User: A glutamate sits among leucine and isoleucine side chains on one strand of my target, an O-methyltransferase family protein from the Terrabacteria group. How does my 80-residue minibinder meet that site?

Target: MDDLNKKYLIDLHQHQNSSIEVLREFAEVNEVPIVDRLTLDLIKQLIRMNNVKNILEIGTAIGYSSMQFASISDDIHVTTIERNETMIQYAKQNLATYHFENQVRIIEVML

Starting binder: DNLMVKIGFLAKKKTYEENLKTAEKQAKFIKEKLPNAIVLVVPQKDPKGYEFPTVVALAAKMSDEELEKLAKELLEIAKQ

Folding the sequences together gives this model.
């Protein structure tokens, strides 16, 4: 197997094993506020039960909850707003990494 | 289609009580703007012990323009 084929298989395997849940660990280590698991589960159940397709989130942080909400269904769209430039940079990177750019848009508020 | 509004932690340096007062102001504002909305304020802690409220509102769909205006108004309440 040549090096190109090996790289392709490694990249595909890493993508399949990637998980938004890694971001919870990042938030805990770096003391970034992140929704607790029980509250996240409650909100996700409310989304499912009420057939929510449009979400406004105030406070994007690193993008964890926005992506968790978007992951429920391909037709969910999240608009999220953030003013902290560092958080915006993390959130943009995470949206690209986990492939949620088509469902989640960040409104940047410059102060 | 139904809309959900979720408001998370916006001010790290404030106490839980101060953040809860902000969340209650935001919930009241949402209810005034969207009188048929169901609005919840759920107090919680993150795994590192930071206390913050979560505001969740269920309402009818709005235009993108109205949504952005609402978002900015809710953020301004957090600055007060």

Reply: That glutamate is the target's Glu57, and it forms a salt bridge with binder Lys6. The binder's first strand pairs with the target's backbone from Lys53 to Ile58, while its second helix covers target Leu56, Ile58 and Ile81. All structures and binding outcomes here are computed, not measured.

User: True or false: changing the binder's Glu68 to Asp and Leu75 to Lys would boost affinity.

Reply: False; predicted affinity goes down. In the second helix, Asp68 loses the salt bridge to target Arg105 and the contact with Ile107. Lys75 trades target Val109 for Ile58 and brings a positive charge near Arg83. Either could hurt. The starting design remains the template, the best so far, on which each trial builds.

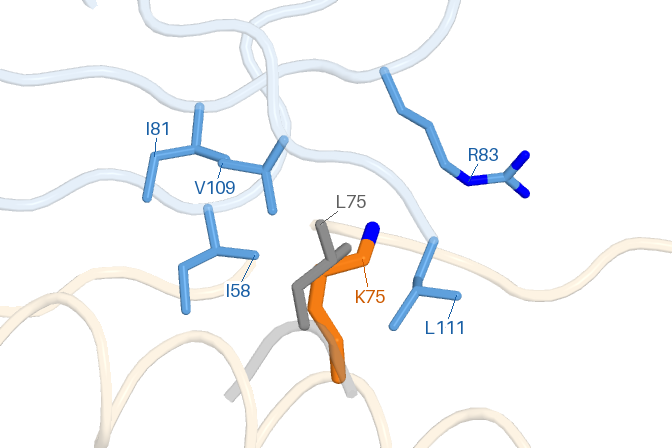
Leu75 to Lys, with the old side chain gray, the new one orange, and target residues including Ile58, Arg83 and Val109 blue. Each close-up shows one of several predicted models, with close polar atoms joined by dashes; some don't hold up in repeat predictions, and the text doesn't count them.

User: How do Asp1 to Phe and Asn2 to His look for binding?

Reply: Unremarkable, with predicted binding about unchanged. At the binder's tip, Phe1 rests against target Asn50 instead of Lys53. His2 gives up a hydrogen bond to target Asn50 but keeps the backbone bonds to Lys53 and Asn54, which may matter more. Neither replacement is kept.

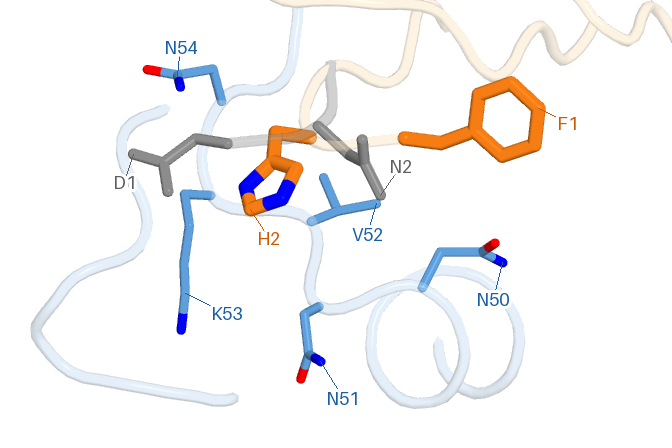
Asp1 to Phe and Asn2 to His beside target Asn50 through Asn54.

User: What's the verdict on Ile7 to Val and Phe52 to Trp?

Reply: Favourable: modelled binding improves, and both enter the template. Val7, in the first strand, still touches target Ile58. In the third strand, Phe52 grazes target Ile34 and Val35, whereas Trp52 has no stable partner. Binder Pro43 and Lys45 gain backbone hydrogen bonds to target Thr39 and Asp36, so the second strand may settle better, though neither replacement can be credited alone.

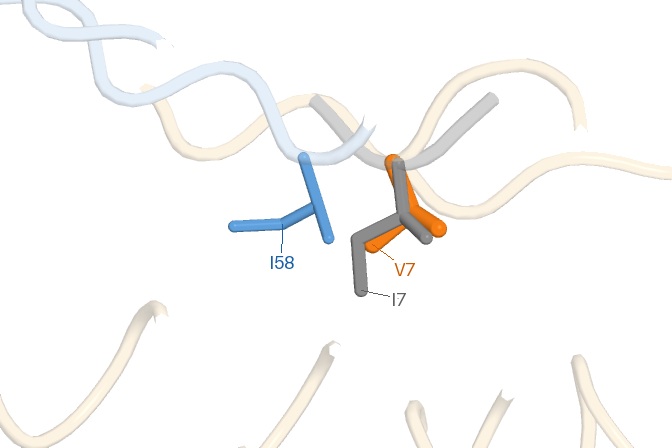
Ile7 to Val beside target Ile58.

User: What happens to binding if we go with Lys6 to Arg and Lys79 to His?

Reply: It is predicted to improve, and both are carried forward. Arg6 leaves target Ile43 but keeps the backbone pairing and the Glu57 salt bridge, and adds a hydrogen bond to Ser65; its broad guanidinium group can serve several partners. At the second helix's end, His79 stays against target Arg83 without lysine's like charge. Either change could explain the gain.

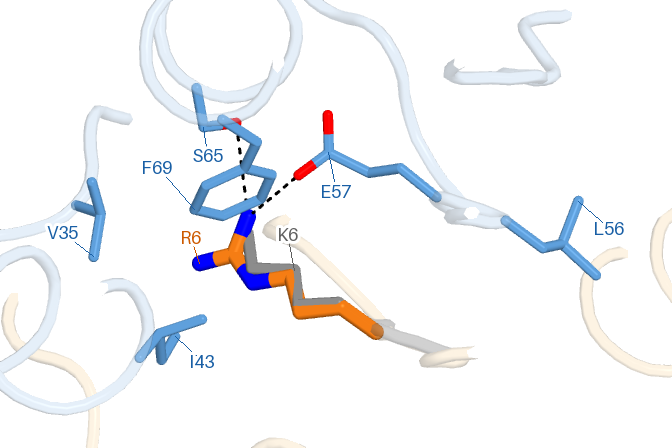
Lys6 to Arg among target Ile43, Glu57, Ser65 and Phe69.

User: Should Lys61 to Arg with Ala71 to Arg be avoided?

Reply: Yes, predicted binding drops. Loop residue 61 loses its contact with target Asn54. Arg71 keeps alanine's contacts with target Leu56 and Ile81 and reaches Ile107, but a positive charge on that hydrophobic patch, close to Arg105, is probably costly. The template stands.

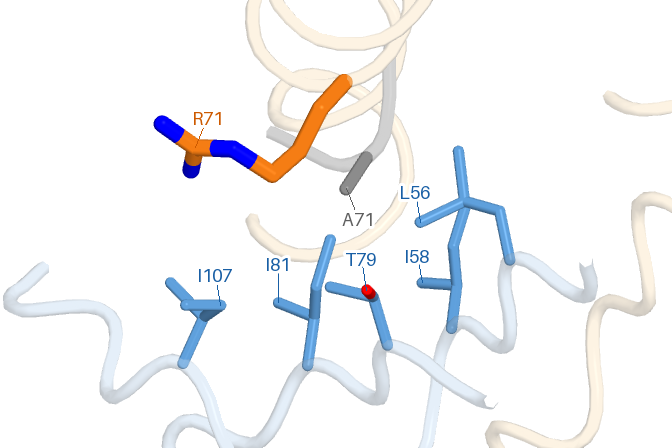
Ala71 to Arg near target Leu56, Ile81 and Ile107.

User: True or false: Leu10 to Tyr and Lys45 to Glu would raise affinity.

Reply: False; computed affinity stays about level, so neither is kept. Tyr10 loses the loop's packing against target Ile58 and Gly59, and Glu45 only brushes target Asp36, without the former hydrogen bond. New bonds, including one from binder Phe9 to the backbone of target Ile58, may compensate.

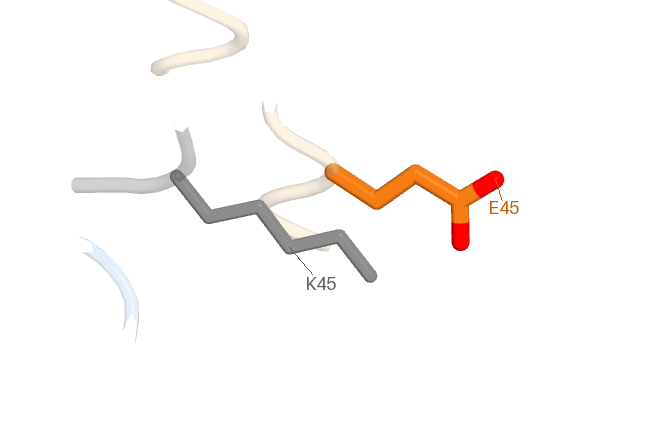
Lys45 to Glu, with the old binder laid onto the new pose.

User: How do Lys48 to Arg and Leu67 to Phe look?

Reply: Poor; modelled binding deteriorates. Both add contact: Arg48, in a loop, lies more fully against target Glu31, and Phe67, in the second helix, reaches target Thr79 as well as Leu56. However, binder Asn2 loses its backbone bond to target Asn54, and Val7 comes off target Ile58. The extra bulk may disturb the paired strand.

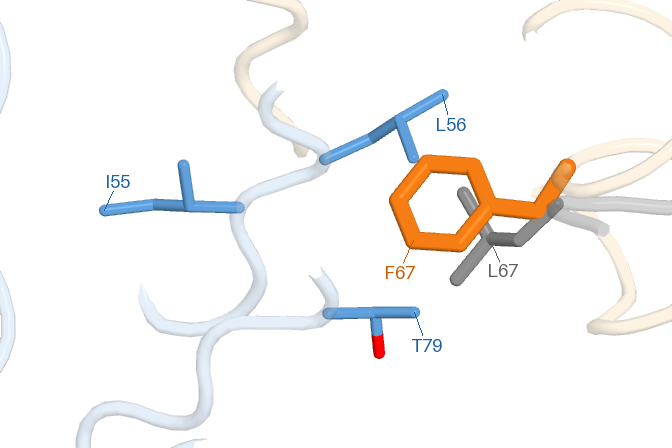
Leu67 to Phe beside target Ile55, Leu56 and Thr79.

User: What's the verdict on Asp1 to Leu and Lys61 to Asp?

Reply: Unfavourable, with weaker predicted binding. Leu1 leaves target Lys53 and merely grazes Asn30, while Asp61 hydrogen-bonds to target Asn54. The binder adopts a different pose, so these local contacts say little about the cause.

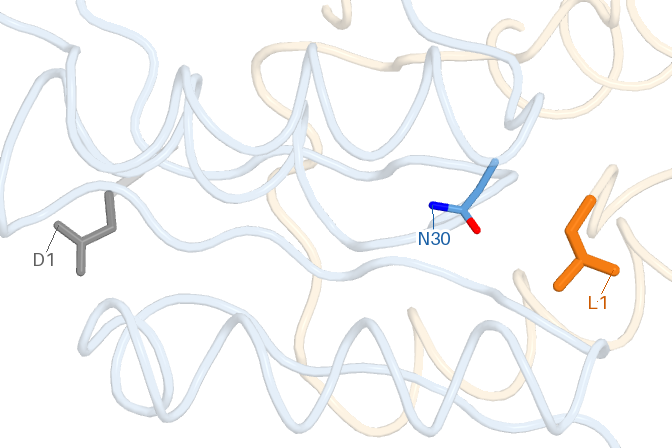
Asp1 to Leu near target Asn30, with the old binder laid onto the new pose.

User: What happens if we go with Met4 to Ser and Arg6 to Ala?

Reply: Binding gets much weaker in the prediction. Met4 nestles among target Ile43, Leu46, Ile47 and Val52, a hydrophobic cluster that small, polar serine does not reach. Ala6 loses target Glu57, Ser65 and Phe69, and several backbone bonds along the strand disappear. One or both of the original side chains probably anchor the pairing.

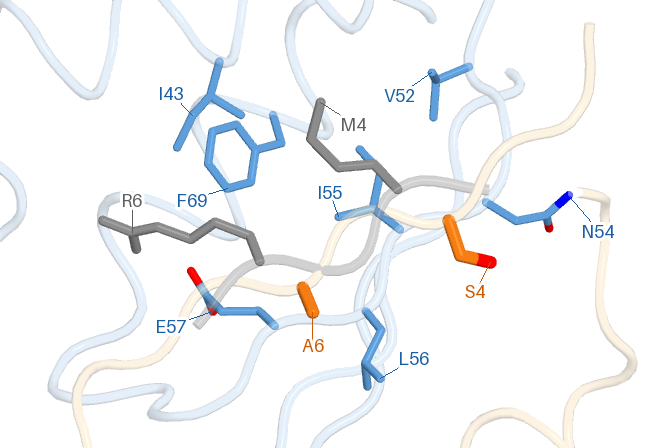
Met4 to Ser and Arg6 to Ala facing target Ile43, Val52, Glu57 and Phe69.

User: Should Asp46 to Ile with Val56 to Pro be avoided?

Reply: Yes, expected binding drops sharply. Position 46 loses only a glancing contact with target Ile34, while position 56 loses its packing against target Ile43. The pose shifts, and binder Asn2 comes unpaired. Proline lacks a backbone amide hydrogen, so it plausibly disrupts the binder's third strand.

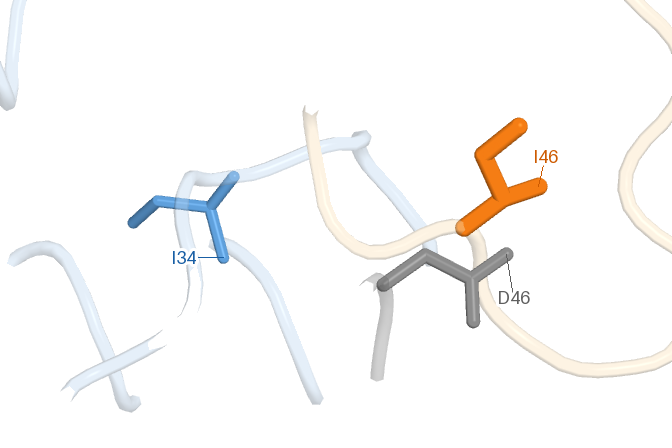
Asp46 to Ile near target Ile34.

User: True or false: Phe9 to Thr and Ala71 to Phe would boost affinity.

Reply: False; predicted affinity falls a long way. Phe9 spans the target loop at Pro33, Ile34 and Val35, whereas threonine reaches only Pro33. Phe71 leaves target Leu56 for Ile58 and Val109, and binder Asn2 loses its backbone bonds. Both a smaller loop contact and a crowded helix could contribute.

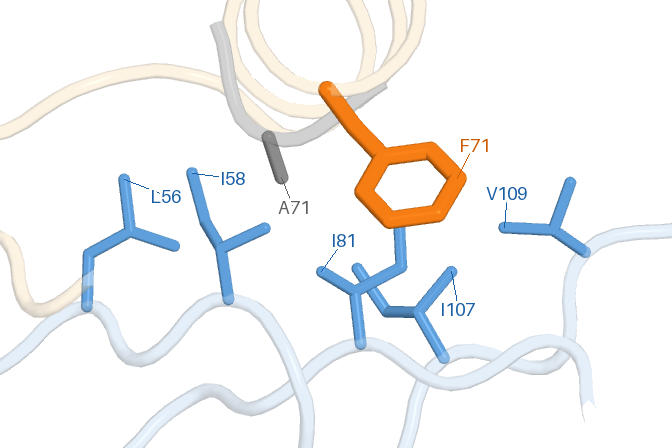
Ala71 to Phe among target Leu56, Ile58, Ile81 and Val109.

User: How do Lys45 to Tyr and Leu75 to Ile look for binding?

Reply: Unremarkable; computed binding hardly moves, and the template stays. Tyr45 keeps the hydrogen bond to target Asp36, which uses the binder's backbone. Ile75 holds target Ile58 and exchanges Ile81 and Val109 for Leu111, suggesting that another branched hydrophobic residue can serve here.

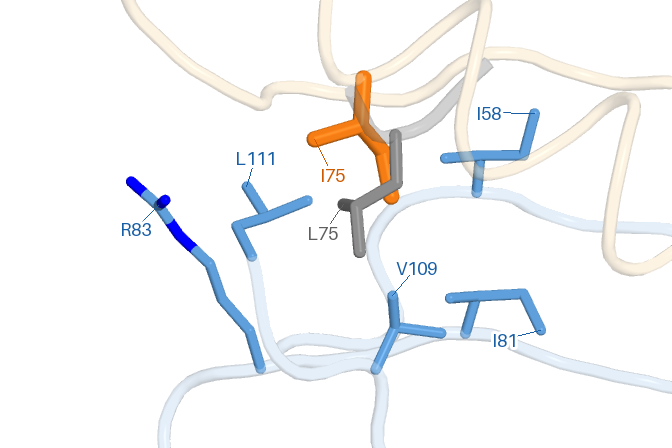
Leu75 to Ile near target Ile58, Ile81, Val109 and Leu111.

User: What's the verdict on Leu10 to Val and Lys61 to Thr?

Reply: Neutral. Predicted binding is about the same, and neither is adopted. The shorter Val10 only skims target Ile58 and Gly59, while Thr61 hydrogen-bonds to target Asn54. The effects may be small, or may cancel.

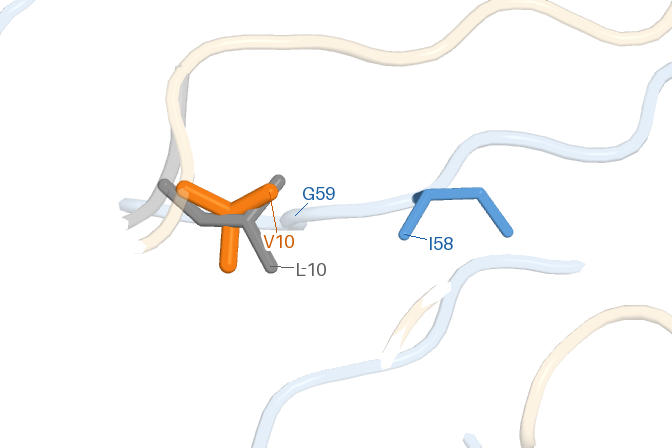
Leu10 to Val beside target Ile58 and Gly59.

User: What happens with Leu58 to Lys and Ala71 to Phe?

Reply: Modelled binding gets far weaker. In the binder's third strand, Lys58 retains little of leucine's contact with target Asn50. Phe71 again leaves target Leu56, touching Ile58, Ile81, Arg83 and Val109. Two large losses now share this ring, which suggests it is too bulky, although neither trial isolates it.

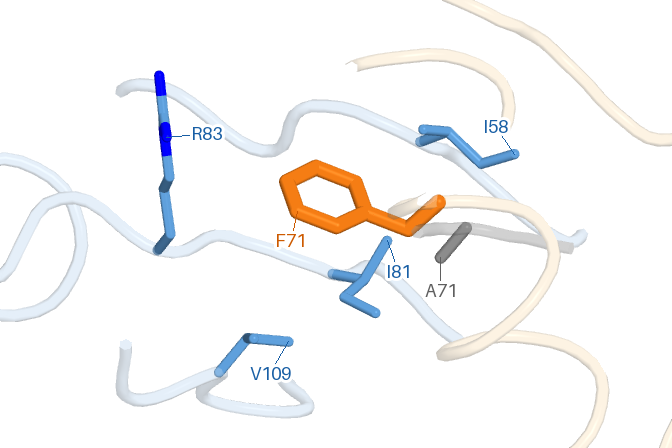
Ala71 to Phe near target Ile58, Ile81, Arg83 and Val109, with the old binder laid onto the new pose.

User: Should Pro47 to Val with Glu68 to Asp be avoided?

Reply: Not necessarily; the pair is predicted to be neutral, so the template is unchanged. Val47 loses the loop's contact with target Glu28 but gains a backbone bond to Ile34. Asp68 touches target Ile107 and this time forms a salt bridge with Arg105. That hints that Lys75 is the greater problem in the first trial.

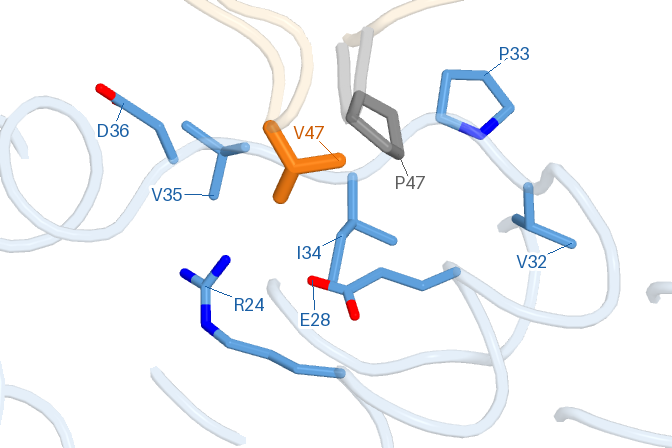
Pro47 to Val near target Glu28, Pro33 and Ile34.

User: True or false: Asp1 to Glu and Leu3 to Phe would increase affinity.

Reply: False; expected affinity goes down. Phe3 adds target Leu56 to its contacts with Asn54 and Ile55, but Glu1 leaves target Lys53, and binder Asn2 between them loses both backbone bonds. Fraying at the strand's start may outweigh the added packing.

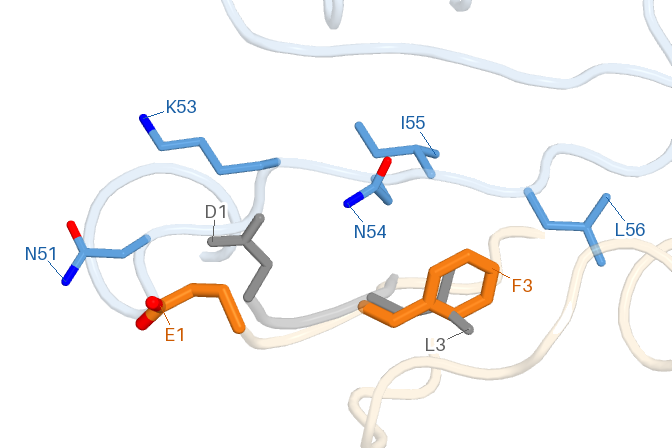
Asp1 to Glu and Leu3 to Phe beside target Asn51 and Lys53 through Leu56.

User: How do Val56 to Pro and Leu75 to Lys look?

Reply: Very poor; predicted binding deteriorates greatly. Pro56 loses target Ile43, Lys75 loses target Ile58, Ile81 and Val109, and the pose shifts. Each also appears in an earlier losing trial, consistent with proline straining the sheet and lysine mismatching a hydrophobic surface.

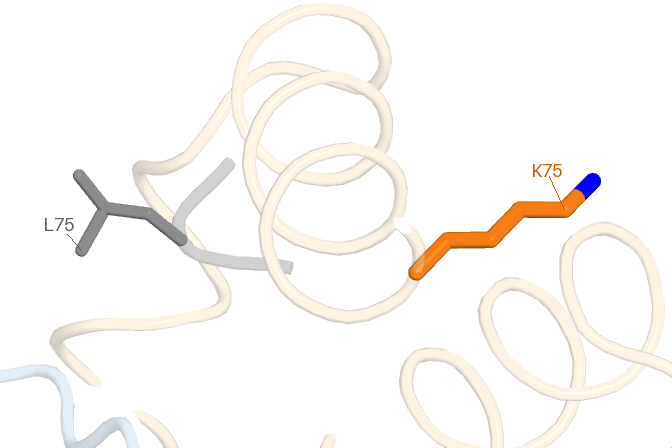
Leu75 to Lys, with the old binder laid onto the new pose.

User: What's the verdict on Gly8 to Trp and Trp52 to Val?

Reply: Strongly unfavourable, with much weaker computed binding. Trp8 keeps the backbone bond to target Ile58 and spreads over Pro33, Ile34 and Val35, but binder Arg6 loses its packing against target Glu57. Val52 lacks the contact with target Pro33 that Trp52 makes in the current template. A large ring just past the first strand may crowd it, though position 52 could share the blame.

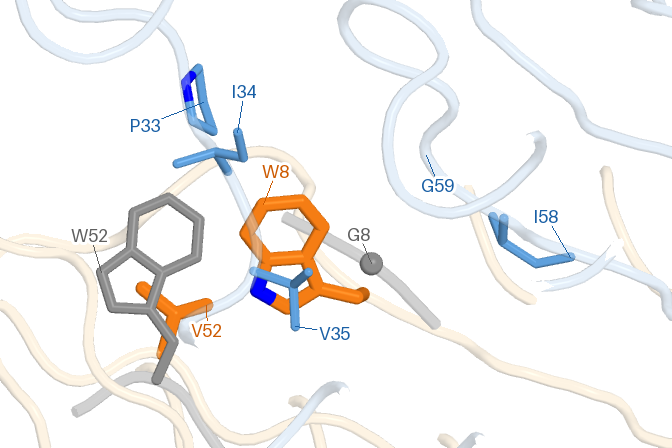
Gly8 to Trp and Trp52 to Val near target Pro33, Ile34, Val35 and Ile58.

User: What happens if we go with Gln44 to His and Ala71 to Lys?

Reply: Binding is predicted to weaken. In the second strand, His44 swaps contact with target Thr39 for a hydrogen bond to Asp36. Lys71 keeps target Leu56 but trades Ile81 for Thr79 and, like arginine, puts positive charge near Arg105. Every larger residue tried at position 71 accompanies a loss, so size probably matters as well as charge.

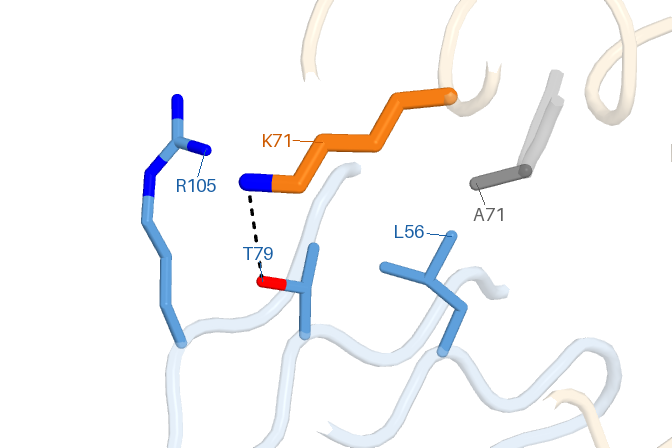
Ala71 to Lys near target Leu56, Thr79 and Arg105, with the old binder laid onto the new pose.

User: Which design comes out best overall?

Reply: The template carrying Lys6 to Arg, Ile7 to Val, Phe52 to Trp and Lys79 to His. Its predicted binding is far better than the starting design's, and its interface is modelled with confidence.

Final binder: DNLMVRVGFLAKKKTYEENLKTAEKQAKFIKEKLPNAIVLVVPQKDPKGYEWPTVVALAAKMSDEELEKLAKELLEIAHQ

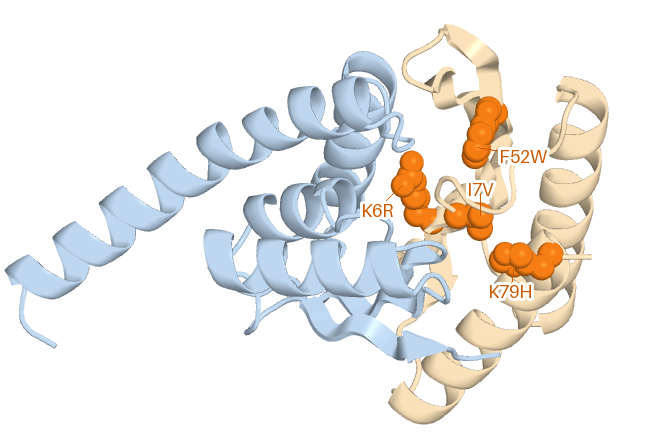
The whole final complex, with the target pale blue, the binder pale orange and the replaced side chains as orange spheres.

User: So what does this target want from a binder?

Reply: The predictions favour a strand paired with the target's backbone from Lys53 to Ile58. On it, hydrophobic Met4 fills the cluster around target Ile43, and long, positive Arg6 meets target Glu57 and Ser65. Just beyond, they favour a tiny Gly8 and an aromatic Phe9 against the target's Pro33 loop. On the second helix, they prefer a small Ala71, a branched hydrophobic residue at 75, and perhaps a mostly neutral His79 beside target Arg83.

They disfavour proline at binder position 56, bulk at 8 or 71, positive charge near target Arg83 or Arg105, and added packing that costs backbone pairing. Because the replacements come in pairs, each single-position preference remains an inference.